# Designing a minibinder for a Marinobacter RNA 2',3'-cyclic phosphodiesterase

Target sequence: MRLFIGLALPAEIKQQVLATQHRCSGARWQNANQLHLTLNFIGQVAEDQAPALCNLVSDFSFTPFSLQLAGAGRFGSHALWLGVVPEEPVIQLYLALRHRLEAQGWPTERRRFRPHITVARLGRDSDCSHYLEVQREFRSVLFGVHQVALFASTQGPQGSQYEVIARSEEPMPPF

Starting binder sequence: MEKRKFSELTPEEKAEVRYYKPYYKIYKAAYDLIKEIEKDPSKFTPAQINIIFDLFDKAANAYDILEIEYDLEDLDDEDQ

The target is an RNA 2',3'-cyclic phosphodiesterase from an unclassified Marinobacter. The site spans strands and loops rich in arginine, including R2, R28, R111 and R121, interspersed with the rings of F41, F75 and H78. The 80-residue binder faces it mainly with helices 1 and 2.

All structures and binding changes here are computational predictions, not observations. Each candidate is compared with the working design, the best so far. Substitutions are always in the binder, and target residues are identified as such.

## Helix 2 and its surroundings

Q: Might the F53D/D64E variant be expected to bind the target more poorly?

A: Yes, poorer binding is expected. In helix 2, F53 lies against target Q155 and G159, while D64 rests on target F75 and forms a salt bridge with target R121. One substitution swaps a ring for a charge and the other lengthens an acid. The candidate has no reliable pose, so neither can be singled out.

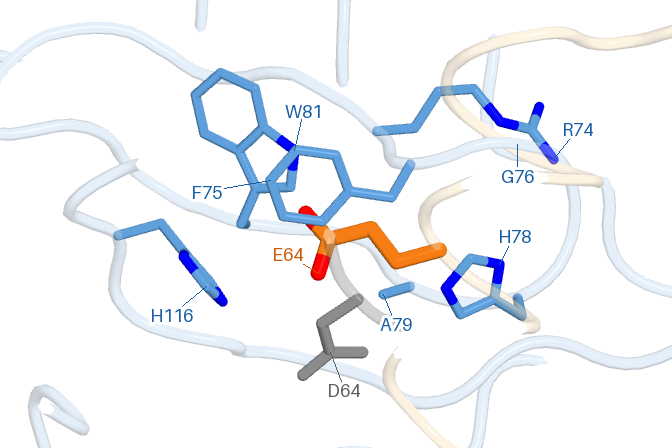
D64E near target F75 and H78, overlaid on the earlier pose, with the old side chain gray, the new one orange and target residues blue. Here and below, any dashes link polar atoms that lie close in one sampled model; a bond that most other predictions lack is treated as absent in the text.

Q: Is K58Q an upgrade?

A: No, more of a predicted sidegrade. K58, in helix 2, leans on target F41, whereas glutamine leans on target R2. Binder E67 also gains a salt bridge with target R111. The lysine's charge seems dispensable, but the starting design stays.

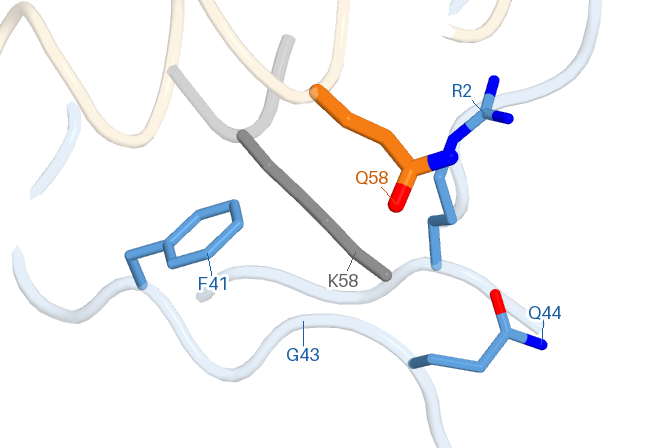
K58Q beside target R2 and F41.

Q: Is the N61I variant worth synthesizing if my goal is tighter binding?

A: Probably not; predicted binding looks unchanged. Both side chains at this helix 2 position touch target F41. A backbone hydrogen bond to target R111 disappears, and binder D57 gains a hydrogen bond to target Q155. Extra hydrophobicity beside the ring apparently adds little.

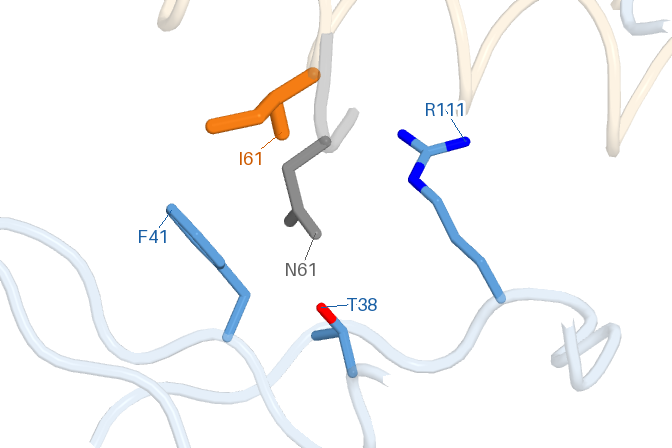
N61I near target F41 and R111.

Q: Does Y20S belong under stronger binder, weaker binder or no change?

A: No change is predicted. Neither tyrosine nor serine at this helix 1 position keeps a lasting contact with the target, which may be why the ring is not missed.

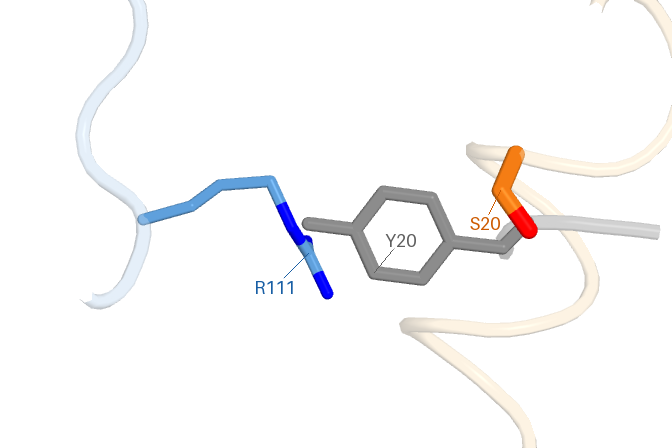
Y20S with target R111.

Q: Should we expect L66K/I68T to bind more poorly?

A: No; binding should be similar in the model. In helix 2, L66 hydrogen-bonds to target G76, backbone to backbone, and I68 grazes the same residue. Neither replacement holds a contact, and binder K35 loses its salt bridge with target D125. Possibly in compensation, binder D71 settles against target G76 and binder E73 hydrogen-bonds to target S77.

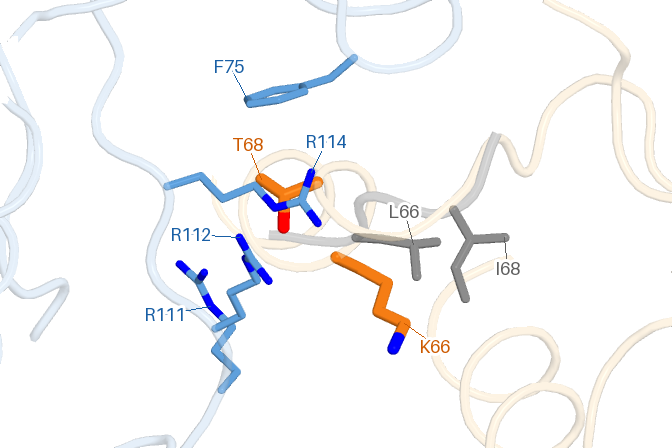
L66K/I68T near target F75, R111, R112 and R114, with the old binder overlaid on the new pose.

Q: Is Y20T/D57R an upgrade?

A: No, a predicted downgrade, with no dependable pose. Y20 makes no lasting contact and has already tolerated serine, so suspicion falls on helix 2. There D57 forms a salt bridge with target R2, and arginine would turn that attraction into repulsion. The starting design remains the working design.

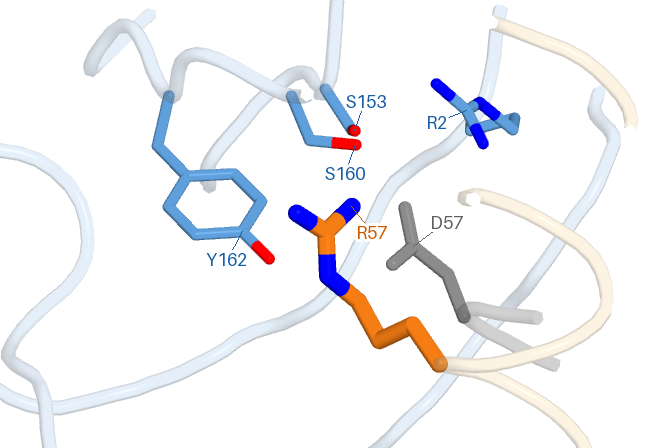
D57R near target R2 and S160, overlaid on the earlier pose.

Q: Is F53G worth making for tighter binding?

A: Yes, likely worth it: stronger binding is predicted. F53 lies against target Q155 and G159, and its backbone hydrogen-bonds to target R2. Glycine only brushes target R2 and Q155, and binder K35 loses its bridge with target D125.

These losses do not explain the gain, especially as glycine usually destabilizes helices. Perhaps removing the ring lets helix 2 sit more comfortably. F53G enters the working design.

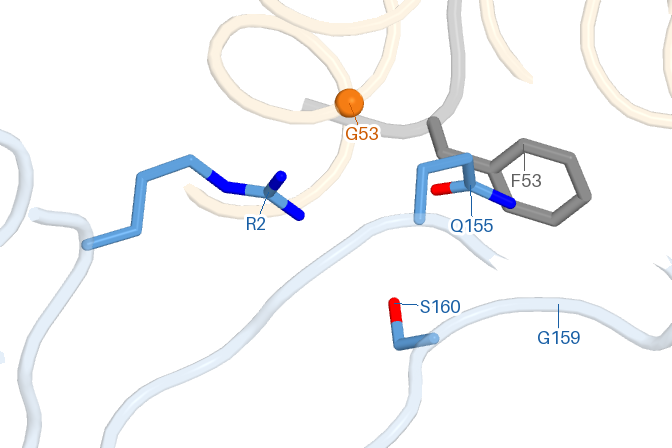
F53G beside target R2, Q155 and G159.

## The aromatic residues of helix 1

Q: Which bin fits Y27Q/D54S: stronger binder, weaker binder or no change?

A: A much weaker binder is predicted, without a credible pose. Y27 rests on target H78 and hydrogen-bonds to its backbone, while D54, in helix 2, only skims target R2 and Q44. Glutamine can hydrogen-bond but lacks tyrosine's reach and flat face. That makes Y27Q the likelier cause, though D54S also removes an acid near an arginine.

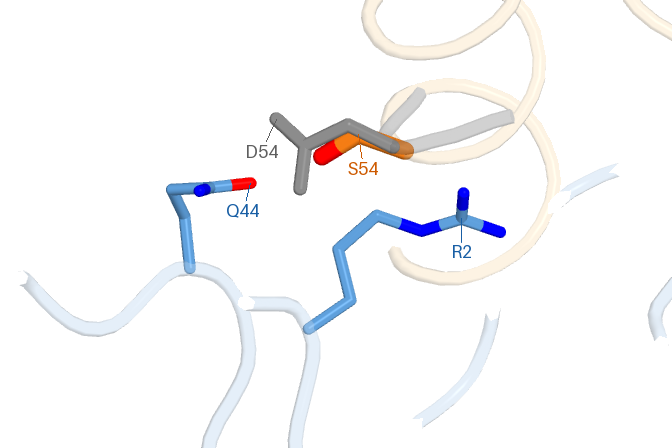
D54S near target R2 and Q44, overlaid on the earlier pose.

Q: Might Y31F/N50Q be expected to bind more poorly?

A: No; it is predicted to bind far better. Phenylalanine keeps Y31's contacts with target R28, R121, L122 and G123. The tyrosine hydroxyl has no hydrogen bond to the target in the working design, so dropping it may avoid burying an unpaired polar group.

In helix 2, N50 hardly reaches target R2, while the longer glutamine lies against target Q155. Binder D76 gains a hydrogen bond to the backbone of target S77, and binder D57 loses its bridge with target R2. The credit cannot be divided, and both substitutions are carried forward.

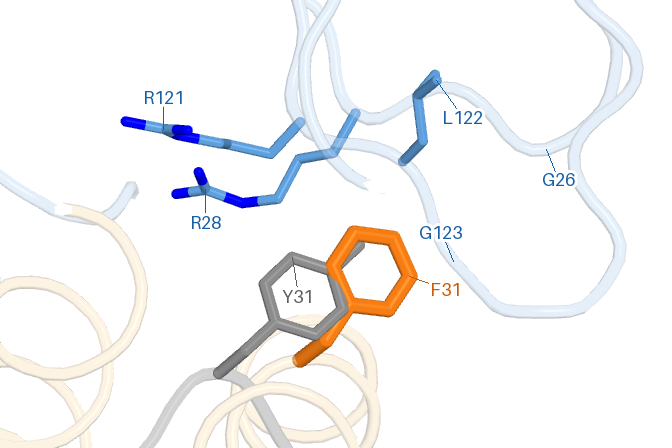
Y31F among target R28, R121, L122 and G123.

Q: Is E16D/F31A an upgrade?

A: No, a large predicted downgrade, and no trustworthy pose emerges. Alanine cannot fill the space that F31 occupies among target R28, R121, L122 and G123. Earlier in helix 1, aspartate keeps E16's charge but may be too short for its salt bridge with target R111. Losing the ring is plausibly the greater cost.

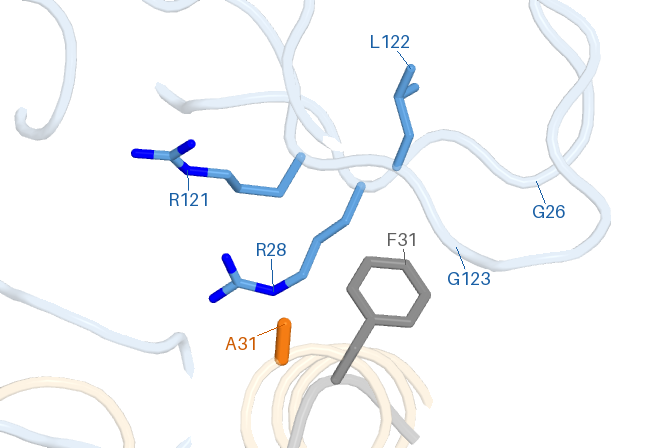
F31A among target R28, R121, L122 and G123, overlaid on the earlier pose.

## The charged edges of the site

Q: Does E16M/E38R merit synthesis if I want tighter binding?

A: No, it is predicted to bind worse. Two helix 1 salt bridges disappear, from E16 to target R111 and from E38 to target R28. Methionine finds no stable partner. The new arginine touches target Q158 and hydrogen-bonds to its backbone, but also puts positive charge beside target R28. The lost charge pairing probably outweighs the new contacts.

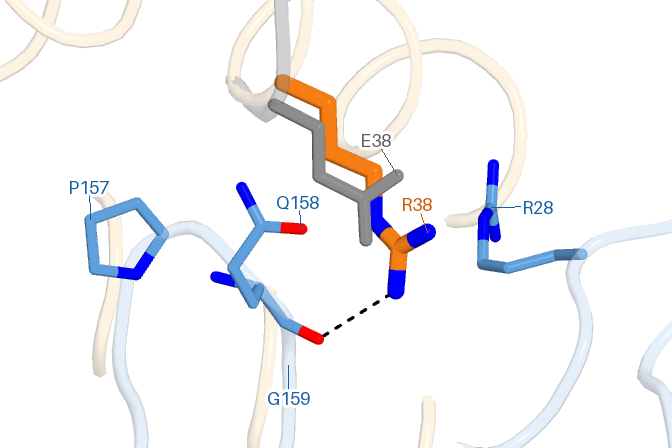
E38R near target R28 and Q158.

Q: Is N61R/D79Q best sorted as a stronger binder, a weaker binder or no change?

A: A stronger binder, by prediction. N61 now only grazes target F41, whereas arginine lies against that ring and reaches target E109 to form a salt bridge. Binder D54 also gains a hydrogen bond to target Q155. Position 79, in helix 3, has no lasting contact before or after.

The bridge is a plausible explanation, since isoleucine touched F41 without predicted benefit, but N61R is not tested alone. Both substitutions join the working design.

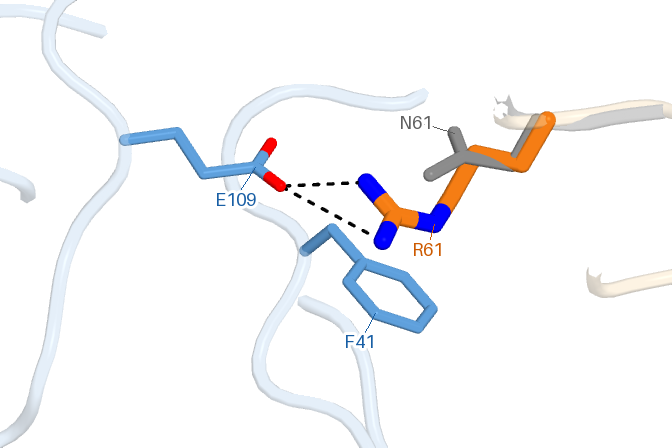
N61R beside target F41 and E109.

## Around target H78 and R121

Q: Would Y27R be expected to bind more poorly?

A: Yes, far poorer binding is expected, with no convincing pose. Y27 lies on target H78 and hydrogen-bonds to the backbones of target H78 and L122. Arginine removes the ring and would bring positive charge near target R121. Together with the glutamine candidate, this suggests that the spot needs tyrosine's shape and hydroxyl, not just a polar side chain.

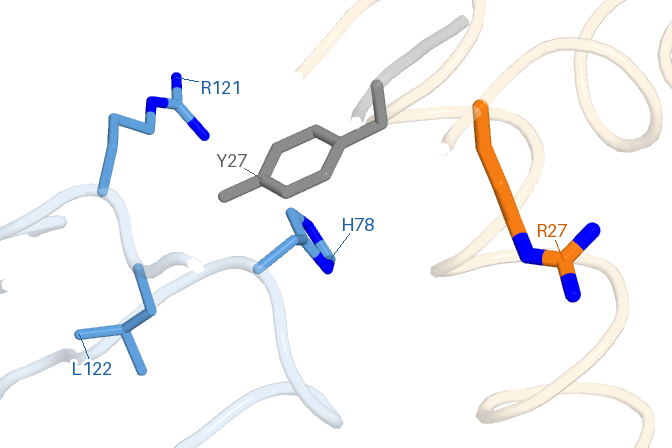
Y27R near target H78, R121 and L122, overlaid on the earlier pose.

Q: Is G53W/D64E an upgrade?

A: No, a predicted downgrade. Where glycine just brushes target Q155, tryptophan covers target Q155, Q158 and G159 and hydrogen-bonds to the backbone of target P157. However, binder I37 and P41 lose contact with target P157, so the bulk may displace its neighbors.

E64 keeps the bridge with target R121 but trades D64's hydrogen bonds to target H78 for one to target H116. Either substitution could be responsible.

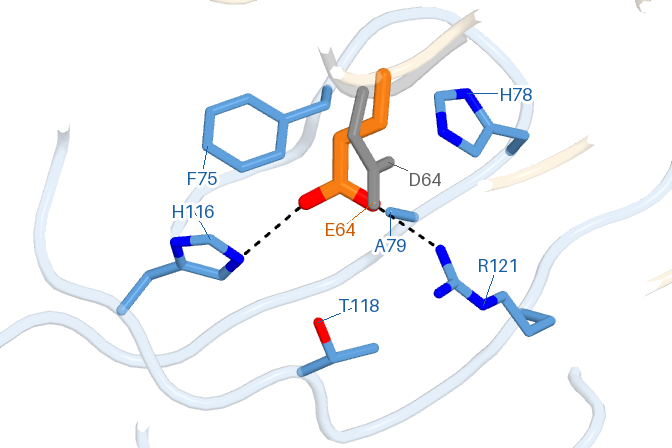
D64E among target F75, H78, H116 and R121.

Q: Is Y63A/D64E worth synthesizing for tighter binding?

A: No, it probably binds worse, according to the model. In helix 2, A63 still touches target H78, with much less surface than tyrosine offers. E64 keeps the bridge with target R121 and hydrogen-bonds to target T118, but loses target F75 and H78. Binder I68 and E69 also let go of target R112.

Every candidate containing D64E is predicted to be weaker, hinting that the shorter acid fits better, though it is never changed alone.

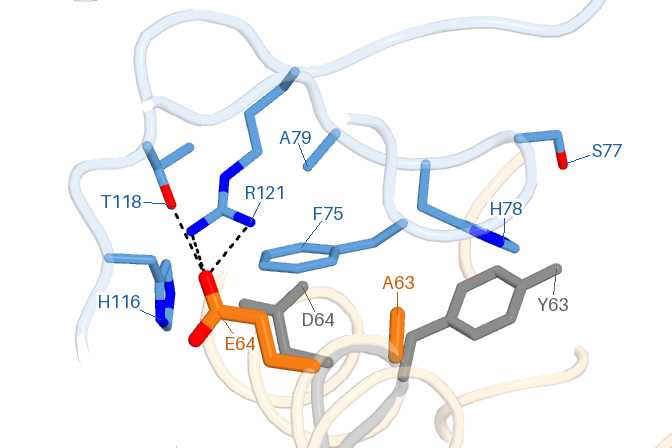
Y63A/D64E near target F75, H78, T118 and R121.

## Around target R28

Q: Where does K35E/E38R fall: stronger binder, weaker binder or no change?

A: Weaker binder is the prediction. The substitutions exchange charges one turn apart on helix 1. K35 only skims target G26, and its replacement forms a salt bridge with target R28. R38, however, gives up E38's bridge and sits as a like charge beside that same arginine. Binder D64 also loses contact with target F75. Relocating the acid apparently does not make up for these changes.

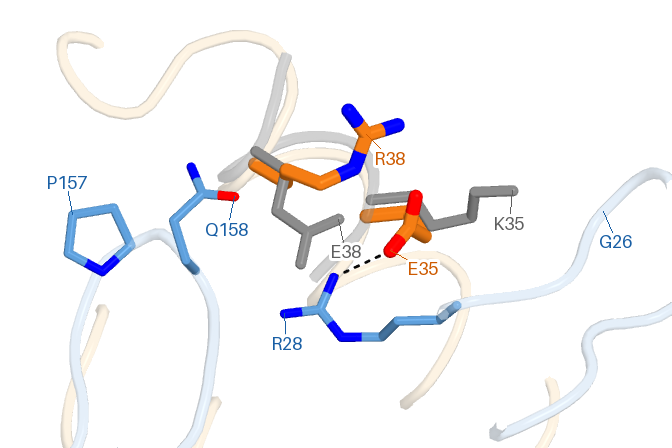
K35E/E38R around target G26 and R28.

Q: Might F56E be expected to bind more poorly?

A: Yes, poorer binding is expected. F56, in helix 2, lies against target R121. Glutamate trades that contact for a salt bridge with target R28, while binder D54 and D57 lose their hydrogen bonds to target Q155. Even among arginines, a ring covering a side chain seems able to contribute more than another charge pair.

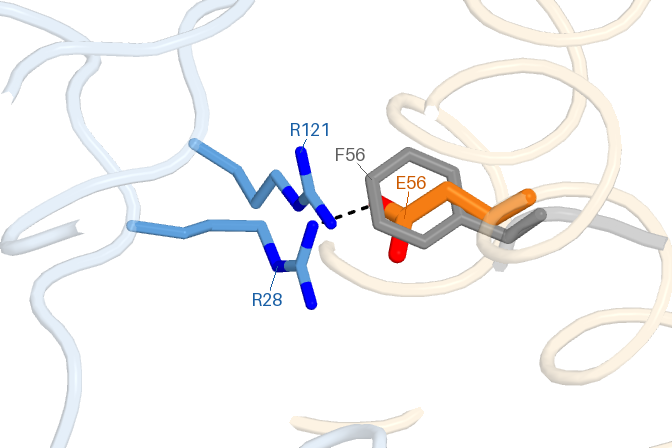
F56E near target R28 and R121.

## What this target wants

The best design overall carries Y31F/N50Q/F53G/N61R/D79Q. It has a confidently modelled interface and is predicted to bind far better than the starting design.

Final binder sequence: MEKRKFSELTPEEKAEVRYYKPYYKIYKAAFDLIKEIEKDPSKFTPAQIQIIGDLFDKAARAYDILEIEYDLEDLDDEQQ

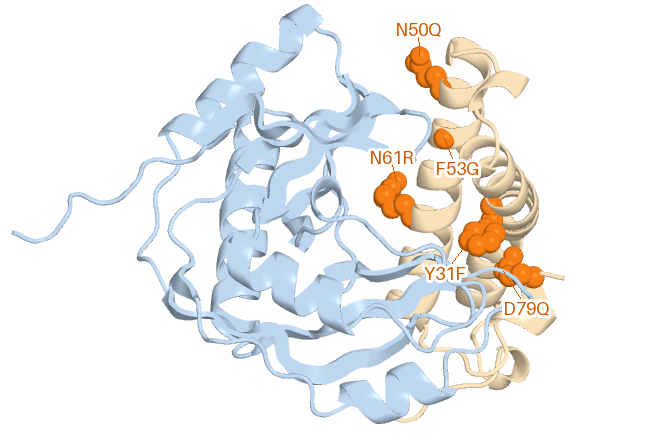
The final complex, with the target pale blue, the binder pale orange and side chains that differ from the start as orange spheres.

The predictions favor an aromatic core in the binder: Y27 against target H78, F31 among target R28 and R121–G123, and F56 on target R121. Y63 may help cover target H78.

Around this core, they favor acids with matched partners: E16 for target R111, E38 for target R28, D57 for target Q155 and S160, and the short D64 for target H78 and R121. Arginine suits position 61, where it can reach target E109, and glycine is preferred at 53. Evidence for several of these choices, and for retaining Q50 and Q79, comes only from paired substitutions.

The predictions discourage removing the core rings, adding bulk at 53, and placing arginine at 27, 38 or 57, where the target already supplies positive charge.